The target was an NADP-dependent oxidoreductase domain-containing protein from Mesangiospermae.

Target sequence: ALYQSEEPLGAAIADALRAGAIRSRDELFITSKLWCSDAHPHLVLSALQKTLRNLQLEYLDLYLVHWPVSTRPGKYELPPAKEDLLPIDMSEVWRAMEECHALGLTKSIGVSNLSSKKLETLLSVAKIPPAVNQVEVNPLWQQQKLREFCVAKGIQVCAYSPLGAKGTHWGQNWVMDCGVLKEIAAAKGKTLAQICLRWVYEQGDCVLVKSFNEERMVENLDILDWELSDEDKHKIGQIPQRKGFPGYDFVSDDGPYKSTEELWDGEIK

Starting nanobody (VHH) binder, numbered sequentially rather than by an antibody scheme: QVQLVETGGGLVQPGGSLRLSCTASGFDPFSPLMTWYRQAPGKQRELVAVINIVTGRQNYTDSVRGRFTISRDNTKNMVYLQMNSLKPEDTAVYYCNVTIPSSWGQGTQVTVSS

Predicted starting complex, target first:
């Protein structure tokens, strides 16, 4: 299910190259993620090869372990069935990711949705440290402690849902309803999207998304030639924090995580 | 493509200082993490210092904290590593690295000996 969007994206990339809208593949930064049902050591390589076929690419720029959880192989429904949740063998999955990197199938490897504790455990066995931890980051879930841990370890935090999660079954979009952000946007004559993206940029977080035009799209939102004031930053820093993606789909009494507290090792509030 | 060139290595006596420089071309402002690593012969590369070039926030491995300082000059696309109070165990090839897309320089040798 999650991989079904790859074929249309691959066709779009091929068309853009054929039409000359993109001069070469190396102008693009393409990221993809290993889904939980493929998060088993013997399945990682074949999952990446399938992704490359679907995208019509020879390599990815970044390949991420999507969640620190596995599900039964061959099951791709969303959300995963609770009875299909399995503990991930992260050490061996990561070794398979390192092999994919050594084969040149991806230029960088990383993780998504890992707590500081899970990252520390991964780093203890990794030969190639994760380049990225992609997590929810926005003004209502600012992630200061996780960011500090990641920077100290040379891991780039990359934000997902910088504008909040609208319409997904994993989260709610508290960002678009935030009065503090609306007031700042109005006072500066900017959109909510501009305020949120500028704030993420000012935290030093990566706002990379797979697309041949994403860096150009961020520049077209006009976020690089102005800044948040000290007062703006203070107000944003005082926003009550609420995680939009707590990961309820990966919690069950019979699975590897009995609560969102266990999934995030306490980094949930 | 990001290209990285390290300079400033050399031979120095214990207690001495060196300043390493890393020139980056093709720099991506949206992936701002830059790192110095070092590798002694027969050892694995180890992280030495890291800087976020947008925020200026930095961190260090414990063995160099208080002795090494990472800094940036964004107008010149340069990152520096000031190394003070050098010890023989600091002897290594020093590499600068951009985290994504991952890119490494050729390295610069630092040798601390009497």
């Amino acid at each position: 299910a999650l991989y079904q969007s790859e074929e249309p994206l691959g066709a779009a990339i091929a068309d853009a190259l054929r039409a000359g809208a993109i001069r070469s593949r190396d102008e693009l930064f393409i990221t993809s993620k290993l889904w939980c049902s493929d998060a088993h050591p013997h399945l990682v390589l074949s999952a990446l090869q399938k992704t490359l076929r679907n995208l019509q690419l020879e390599y990815l720029d970044l390949y991420l372990v999507h969640w620190p959880v596995s599900t039964r192989p061959g099951k791709y429904e969303l959300p995963p069935a609770k009875e299909d949740l399995l503990p991930i063998d992260m050490s061996e999955v990561w070794r398979a990711m390192e092999e994919c990197h050594a084969l040149g199938l991806t230029k960088s490897i990383g993780v998504s949705n890992l707590s500081s504790k899970k990252l520390e455990t991964l780093l203890s066995v990794a030969k190639i440290p994760p380049a990225v931890n992609q997590v929810e980051v926005n003004p209502l879930w600012q992630q200061q402690k996780l960011r500090e841990f990641c920077v100290a370890k040379g891991i780039q935090v990359c934000a997902y849902s910088p504008l909040g999660a609208k319409g997904t079954h994993w989260g709610q979009n508290w960002v678009m309803d935030c009065g503090v952000l609306k007031e700042i946007a109005a006072a500066k004559g900017k959109t909510l999207a501009q305020i949120c993206l500028r704030w993420v940029y000012e935290q030093g977080d990566c706002v990379l998304v797979k697309s041949f035009n994403e860096e150009r799209m961020v520049e077209n939102l006009d976020i690089l030639d102005w800044e948040l004031s000290d007062e703006d930053k203070h107000k944003i820093g005082q926003i009550p924090q609420r995680k939009g993606f707590p990961g309820y789909d990966f919690v069950s009494d019979d699975g590897p995580y009995k609560s969102t507290e266990e999934l995030w090792d306490g980094e949930i509030k | 493509q990001v290209q990285l060139v390290e300079t400033g290595g050399g031979l120095v006596q214990p207690g001495g200082s060196l300043r390493l420089s890393c020139t980056a071309s093709g720099f991506d402002p949206f992936s701002p993490l830059m790192t110095w690593y070092r590798q002694a012969p027969g050892k694995q590369r180890e992280l030495v210092a890291v800087i976020n070039i947008v925020t200026g926030r930095q961190n260090y491995t414990d063995s160099v904290r208080g002795r090494f300082t990472i800094s940036r000059d964004n107008t010149k696309n340069m990152v520096y590593l000031q190394m003070n109070s050098l010890k023989p165990e600091d002897t290594a090839v020093y590499y600068c690295n951009v985290t994504i897309p991952s890119s490494w320089g050729q390295g610069t040798q630092v040798t601390v000996s009497s």

All structures and changes in binding were computed predictions, and none was checked by experiment.

## Design 1: Asp28→Tyr and Thr99→Tyr

The starting binder, the first reference, received Asp28→Tyr in CDR1 and Thr99→Tyr in CDR3. Asp28 had sat near the like-charged target Glu215, and Thr99 against target Ala131. The result was expected to be a weaker binder and was dropped.

Tyr28 met target Glu215 and Val218, while Tyr99 touched target Gln156 and hydrogen-bonded to the Gly154 backbone. However, the pose shifted, and binder Leu33 lost target Val151, Gly154 and Ile155. That loss may have outweighed the gains, though neither edit could be blamed alone.

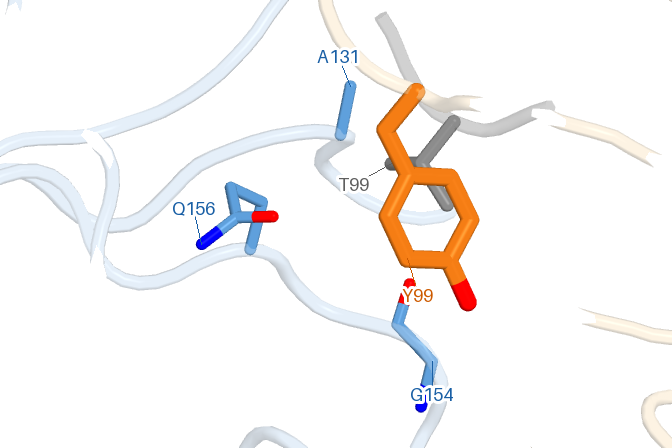
Binder Thr99→Tyr beside target Ala131, Gly154 and Gln156, with the old side chain gray, the new one orange and target residues blue. Dashes in these pictures mark polar contacts in a single prediction; only those that persist from model to model count as bonds in the text.

## Design 2: Phe30→Leu and Thr35→Ile

Two CDR1 edits were combined, Phe30→Leu and Thr35→Ile. Phe30 had rested against target Tyr201 and Val218, whereas Thr35 had no consistent partner. By the model, this design was more likely to bind, and it became the reference.

Leu30 lay against target Phe29, and Ile35 reached target Gly154. Binder Arg57 no longer sat near the like-charged target Arg147, and binder Thr99 loosened from target Ala131. New nonpolar contact plausibly helped, but the two edits' contributions were not separated.

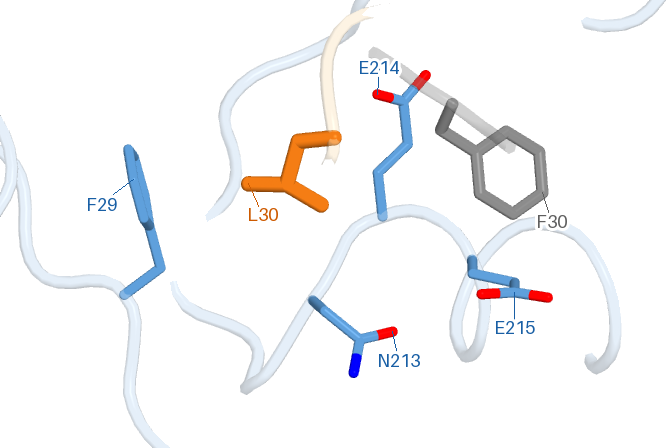
Binder Phe30→Leu with target Phe29, Asn213, Glu214 and Glu215, the old binder overlaid on the new pose.

## Design 3: Leu30→Ile

Leu30→Ile changed the branching of the CDR1 residue touching target Phe29. The edit was predicted to be harmless but no improvement, so leucine stayed.

Ile30 kept the Phe29 contact, and binder Arg57 was again near target Arg147. This spot apparently accepted either shape of a medium-sized aliphatic side chain.

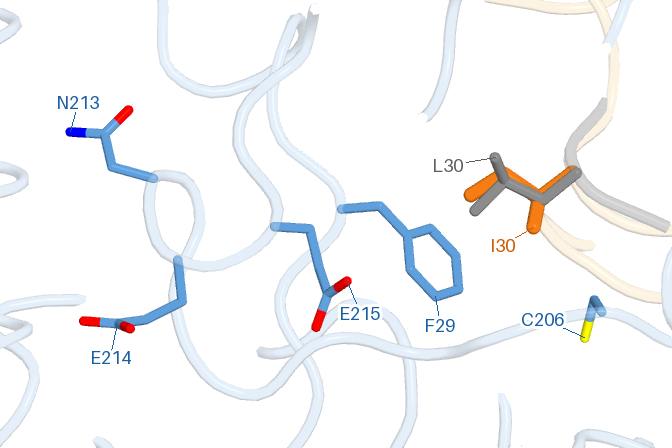
Binder Leu30→Ile with target Phe29, Cys206 and Asn213 to Glu215.

## Design 4: Ile100→Tyr

In CDR3, Ile100→Tyr replaced a side chain lying against target Phe29 and Val132. The design was expected to be a much weaker binder and was set aside.

Tyr100 kept both partners and added target Leu62, Gln156, Cys158 and Cys206. Meanwhile, binder Leu30, Ser31 and Leu33 lost their packing against target Phe29, Gln156 and Ile155, respectively. The large ring probably won its contacts at the expense of CDR1.

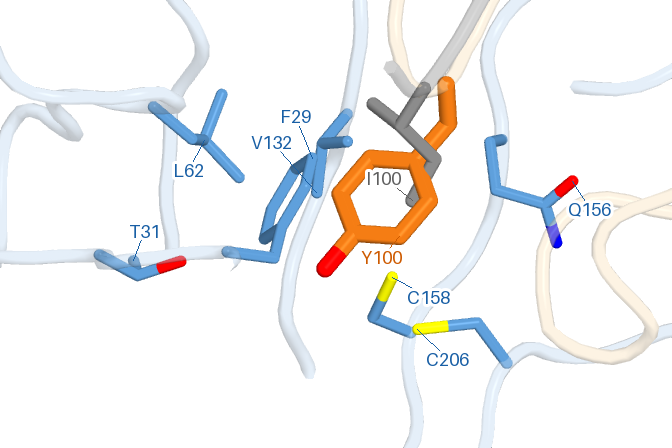
Binder Ile100→Tyr among target Phe29, Leu62, Val132, Gln156, Cys158 and Cys206.

## Design 5: Leu33→Tyr

Leu33→Tyr altered the CDR1 residue that covered target Val151, Gly154, Ile155 and Gln156. It was predicted to be very harmful, and leucine was retained.

No reliable pose emerged, so the new contacts were unknown. A rigid, hydroxyl-bearing ring may not have fitted where leucine lay close to the target's main chain.

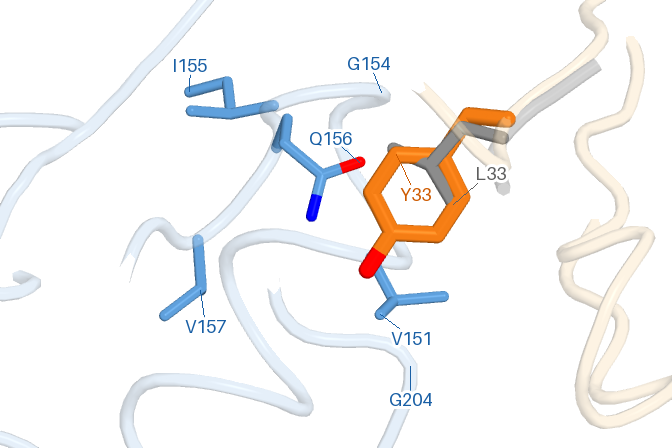
Binder Leu33→Tyr with target Val151, Gly154, Ile155 and Gln156.

## Design 6: Pro101→Ser

Pro101→Ser exchanged a CDR3 proline that touched target Phe29 for a small polar residue. By the model, binding became far less likely, and the edit was not kept.

Ser101 only grazed target Ser108. Binder Leu30 moved from target Phe29 to Val218, and target Gln156 lost its hydrogen bond with binder Ser31 while gaining contact with binder Thr99. Proline likely supplied both a nonpolar surface and a restraint on loop shape.

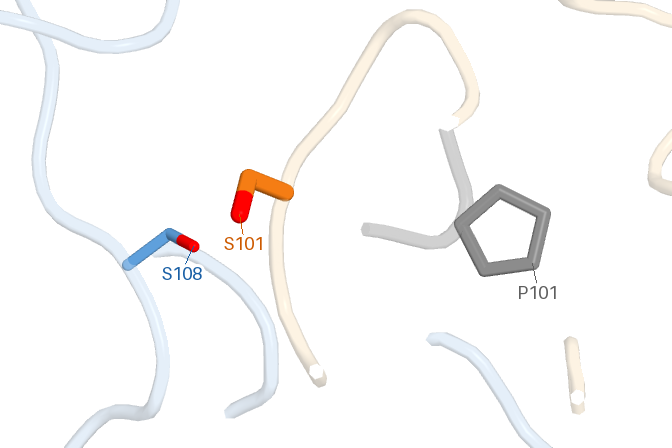
Binder Pro101→Ser near target Ser108, with the old binder overlaid on the new pose.

## Design 7: Pro32→Glu

Pro32→Glu placed an acid in CDR1, where proline had contacted target Gly204. This design was expected to be a far weaker binder than the reference and was discarded.

The binder could not be placed with confidence. One possible cause was repulsion between the new carboxylate and nearby target Asp205.

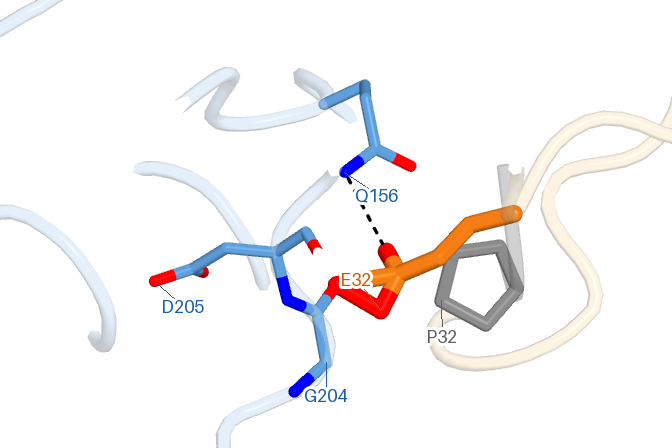
Binder Pro32→Glu with target Gln156, Gly204 and Asp205.

## Design 8: Val54→Tyr

In CDR2, Val54→Tyr enlarged a residue that touched target Tyr201 and Gly204. The edit was predicted to be strongly harmful, so valine remained.

Tyr54 still met Tyr201 but no longer Gly204, and binder Pro32 gained contact with target Gln156. These modest changes did not explain so large a setback.

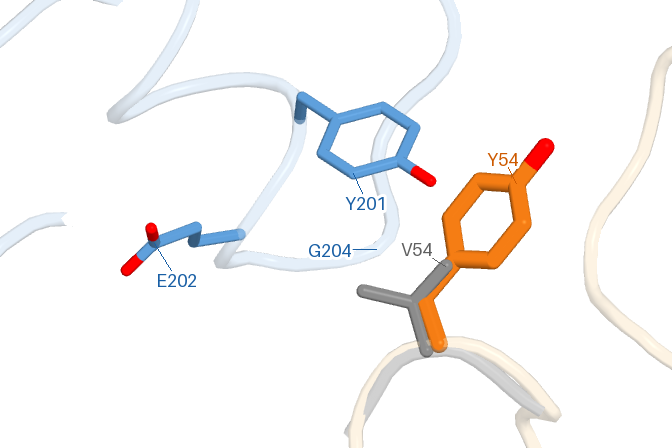
Binder Val54→Tyr beside target Tyr201, Glu202 and Gly204.

## Design 9: Ile100→Val

Ile100→Val trimmed a carbon from the CDR3 side chain facing target Phe29 and Val132. The design was less likely to bind, by the model, and the reference stood.

Val100 touched target Phe29 and Gln156 but lost Val132, and binder Pro32 replaced Ser31 against target Gln156. Valine was probably too short for this hydrophobic patch. Together with the tyrosine result, this suggested a narrow size preference.

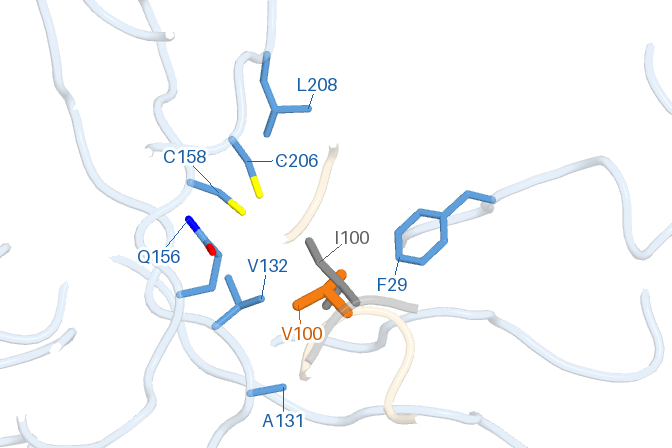
Binder Ile100→Val among target residues including Phe29, Val132 and Gln156.

## Design 10: Leu33→Asp and Ser102→Asn

Leu33→Asp in CDR1 was paired with Ser102→Asn in CDR3. Leu33 had contacted target Val151 and Gly154 to Gln156, while Ser102 had only brushed target Lys107 and Ser108. The pair was predicted to be very harmful, and neither edit was carried forward.

The modelled pose was too uncertain to interpret. Burying a charge in place of leucine was a plausible cause, but an effect of Asn102 could not be excluded.

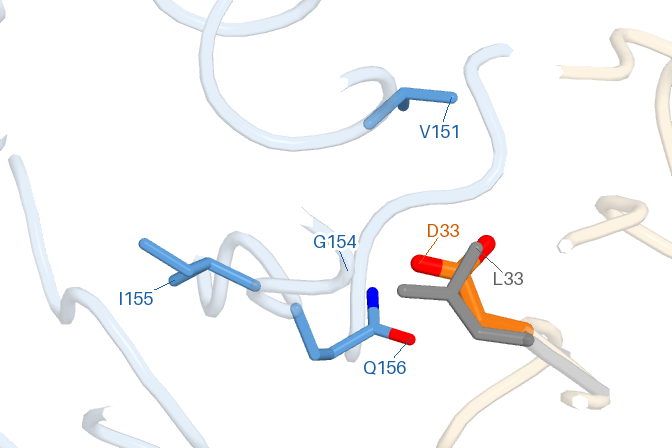
Binder Leu33→Asp with target Val151, Gly154, Ile155 and Gln156.

## Design 11: Thr55→Ser

Thr55→Ser removed a methyl group from the CDR2 residue beside target Gln203. The result was expected to be a stronger binder and took over as the reference.

Ser55 preserved the Gln203 contact. Binder Asn52 also settled against target Gly204, and binder Arg57 formed a hydrogen bond to target Gln144. The smaller side chain may have allowed its neighbours in the loop to approach the target more closely.

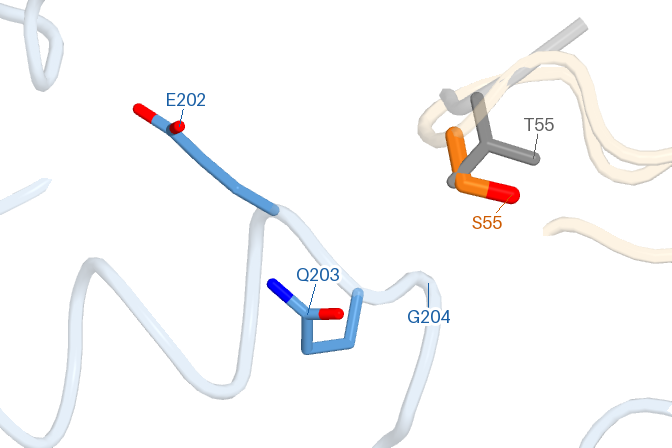
Binder Thr55→Ser beside target Glu202, Gln203 and Gly204.

## Design 12: Thr99→Asp

Thr99→Asp put a charge on a CDR3 residue that had made only glancing contact with target Ser108, Ala131, Gly154 and Gln156. By the model, the design was much less likely to bind, and it was dropped.

No dependable pose was obtained. A carboxylate here might have lost its surrounding water without finding a positive partner, a cost that can arise even at a lightly engaged position.

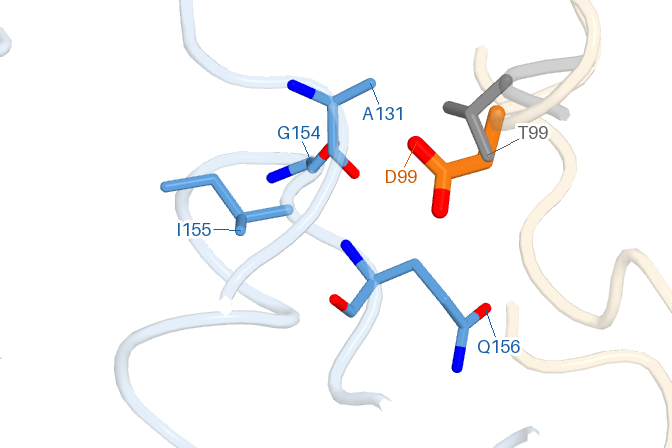
Binder Thr99→Asp with target Ala131 and Gly154 to Gln156, the variant overlaid on the earlier design's pose.

## Design 13: Ile100→Phe

Ile100→Phe introduced an aromatic ring where the reference's CDR3 touched target Phe29, Val132 and Gln156. The edit was predicted to be harmful, and isoleucine was kept.

Phe100 held those contacts and added target Ala131 and Leu208. As with tyrosine, wider contact brought no benefit, suggesting that shape mattered more than bulk. The setback was milder than tyrosine's, perhaps because there was no hydroxyl to accommodate, although the references differed.

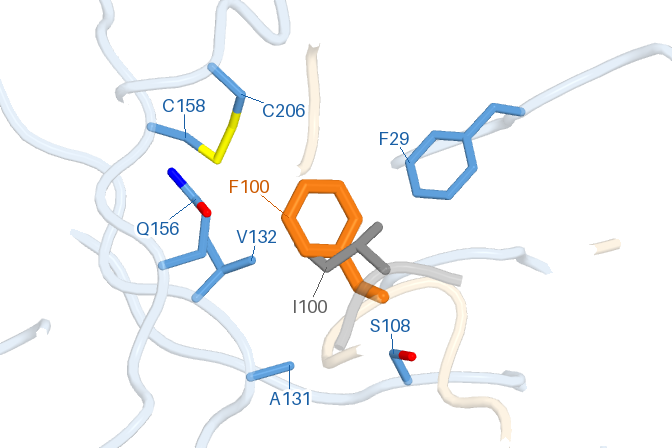
Binder Ile100→Phe among target residues including Phe29, Ala131, Val132 and Gln156.

## Design 14: Val50→Asn and Arg57→Lys

CDR2 received Val50→Asn and Arg57→Lys. Both old residues had touched target Val151, and Arg57 had also hydrogen-bonded to target Gln144 while lying against the like-charged target Arg147. A much weaker binder was expected from this pair, so the reference was unchanged.

Asn50 traded nonpolar contact for a hydrogen bond to the Val151 backbone. Lys57 merely skimmed target Gln144 and Glu148, and binder Leu33 lost its packing against target Gln156. Losing valine's hydrophobic contact, arginine's hydrogen bond or both could have been responsible.

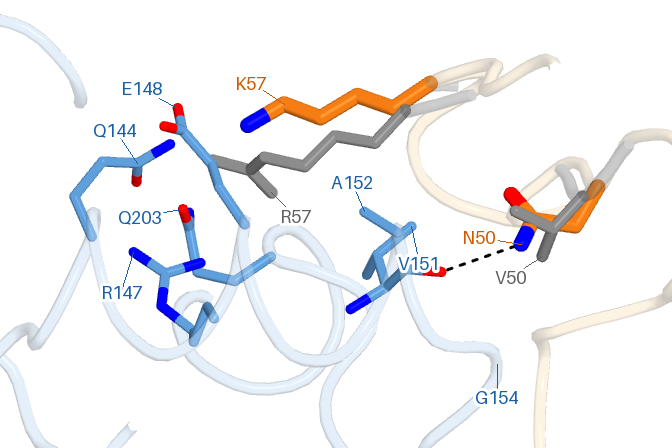
Binder Val50→Asn and Arg57→Lys with target Gln144, Arg147, Glu148 and Val151.

## Design 15: Arg57→Val and Ile100→Phe

Arg57→Val in CDR2 accompanied Ile100→Phe in CDR3. Arg57 had reached target Gln144, Arg147 and Val151, and Ile100 had met target Phe29, Val132 and Gln156. Together the edits were predicted to be highly harmful, and both were discarded.

Phe100 kept isoleucine's partners, but Val57 retained only faint contact with Val151. Because Ile100→Phe alone had cost less against the same reference, Arg57→Val probably added to the damage. Arginine's reach and hydrogen bond seemed to outweigh any repulsion from target Arg147.

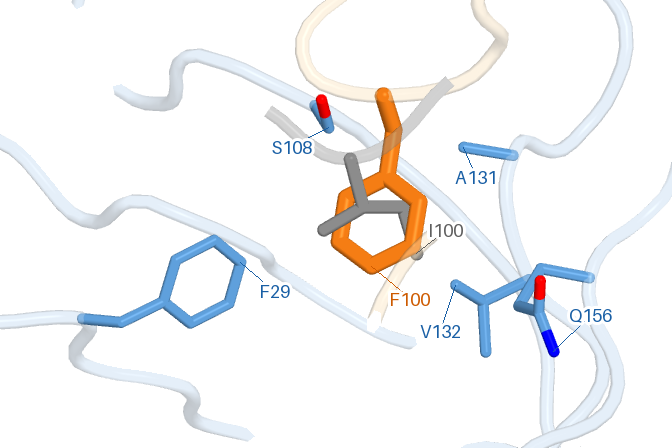
Binder Ile100→Phe with target Phe29, Ser108, Ala131, Val132 and Gln156.

## Design 16: Pro32→Arg

Pro32→Arg put a long, basic side chain at the CDR1 position next to target Gly204. The design was more likely to bind, by the model, and became the reference.

Arg32 lay against target Gln156, Tyr201, Gly204, Asp205 and Cys206. It hydrogen-bonded to the Asp205 backbone and made a backbone hydrogen bond with Gln156, as did binder Leu30. Binder Asp28 reached target Phe29, while binder Ser31 and Ser55 lost target Gln156 and Gln203, respectively. The contrast with glutamate suggested that this site, with its aspartate and backbone carbonyls, favored a positive hydrogen-bond donor, and that removing proline was not sufficient.

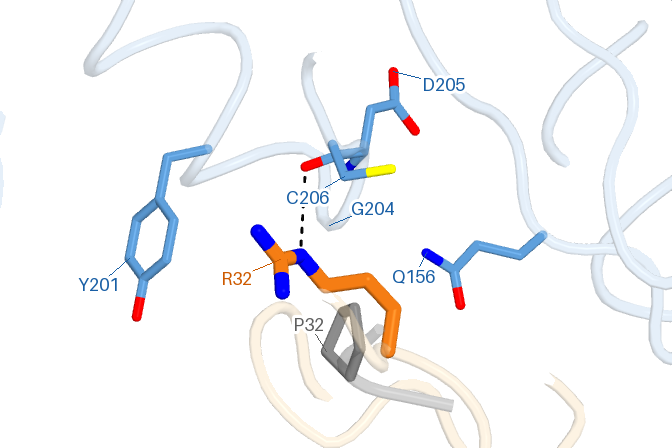
Binder Pro32→Arg with target Gln156, Tyr201, Gly204, Asp205 and Cys206.

## Design 17: Ile35→Tyr

Ile35→Tyr enlarged the CDR1 residue resting on target Gly154. The design was expected to be a far weaker binder and was not adopted.

Tyr35 kept that contact and hydrogen-bonded to the backbone of target Val151. Binder Leu33 moved from target Gly154 and Ile155 to Val151, and binder framework Leu47 from target Lys153 to Ala152. The ring probably displaced its neighbours at a cost that the new hydrogen bond did not repay.

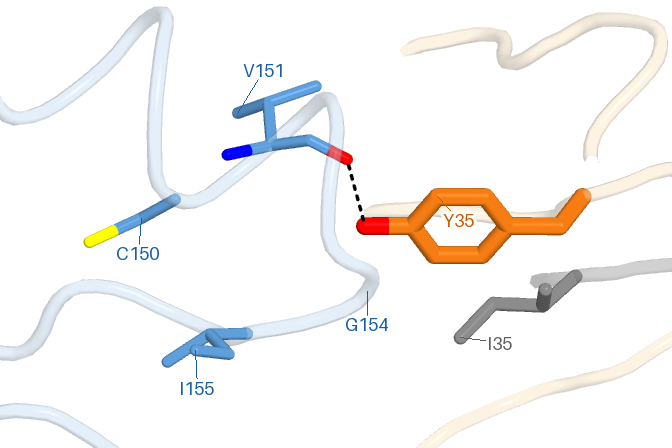
Binder Ile35→Tyr beside target Cys150, Val151, Gly154 and Ile155.

## Final design

Design 16 was the best overall, carrying Phe30→Leu, Pro32→Arg, Thr35→Ile and Thr55→Ser. By the model, it was far more likely to bind than the starting nanobody, and its interface was predicted with confidence.

Final sequence: QVQLVETGGGLVQPGGSLRLSCTASGFDPLSRLMIWYRQAPGKQRELVAVINIVSGRQNYTDSVRGRFTISRDNTKNMVYLQMNSLKPEDTAVYYCNVTIPSSWGQGTQVTVSS

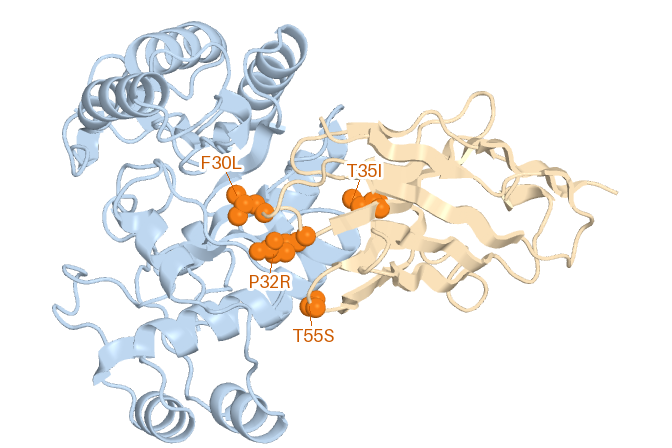
The whole final complex, with the target pale blue, the binder pale orange and side chains that differ from the start as orange spheres.

## What the predictions favored

The predictions favored medium-sized aliphatic side chains across much of the interface. Binder position 30 accepted leucine or isoleucine against target Phe29, binder Leu33 and Ile35 covered the target loop around Gly154, and binder Val50 met target Val151. At binder position 100, facing target Phe29, Val132 and Gln156, isoleucine was preferred to both valine and aromatic rings, and proline was preferred to serine at position 101.

Around these contacts, the predictions favored arginine at binder position 32, reaching the backbone of target Asp205, and apparently at position 57, reaching target Gln144. Compact Val54 and Ser55 suited the binder's CDR2 alongside target Tyr201 to Gly204, where binder Asn52 hydrogen-bonded to the target backbone.

The predictions disfavored tyrosine at binder positions 33, 35, 54 and 100, and acids at 32, 99 and probably 33. Extra contacts or hydrogen bonds were no guarantee of better predicted binding, particularly when they pulled binder Leu33 away from target Gly154 and Ile155.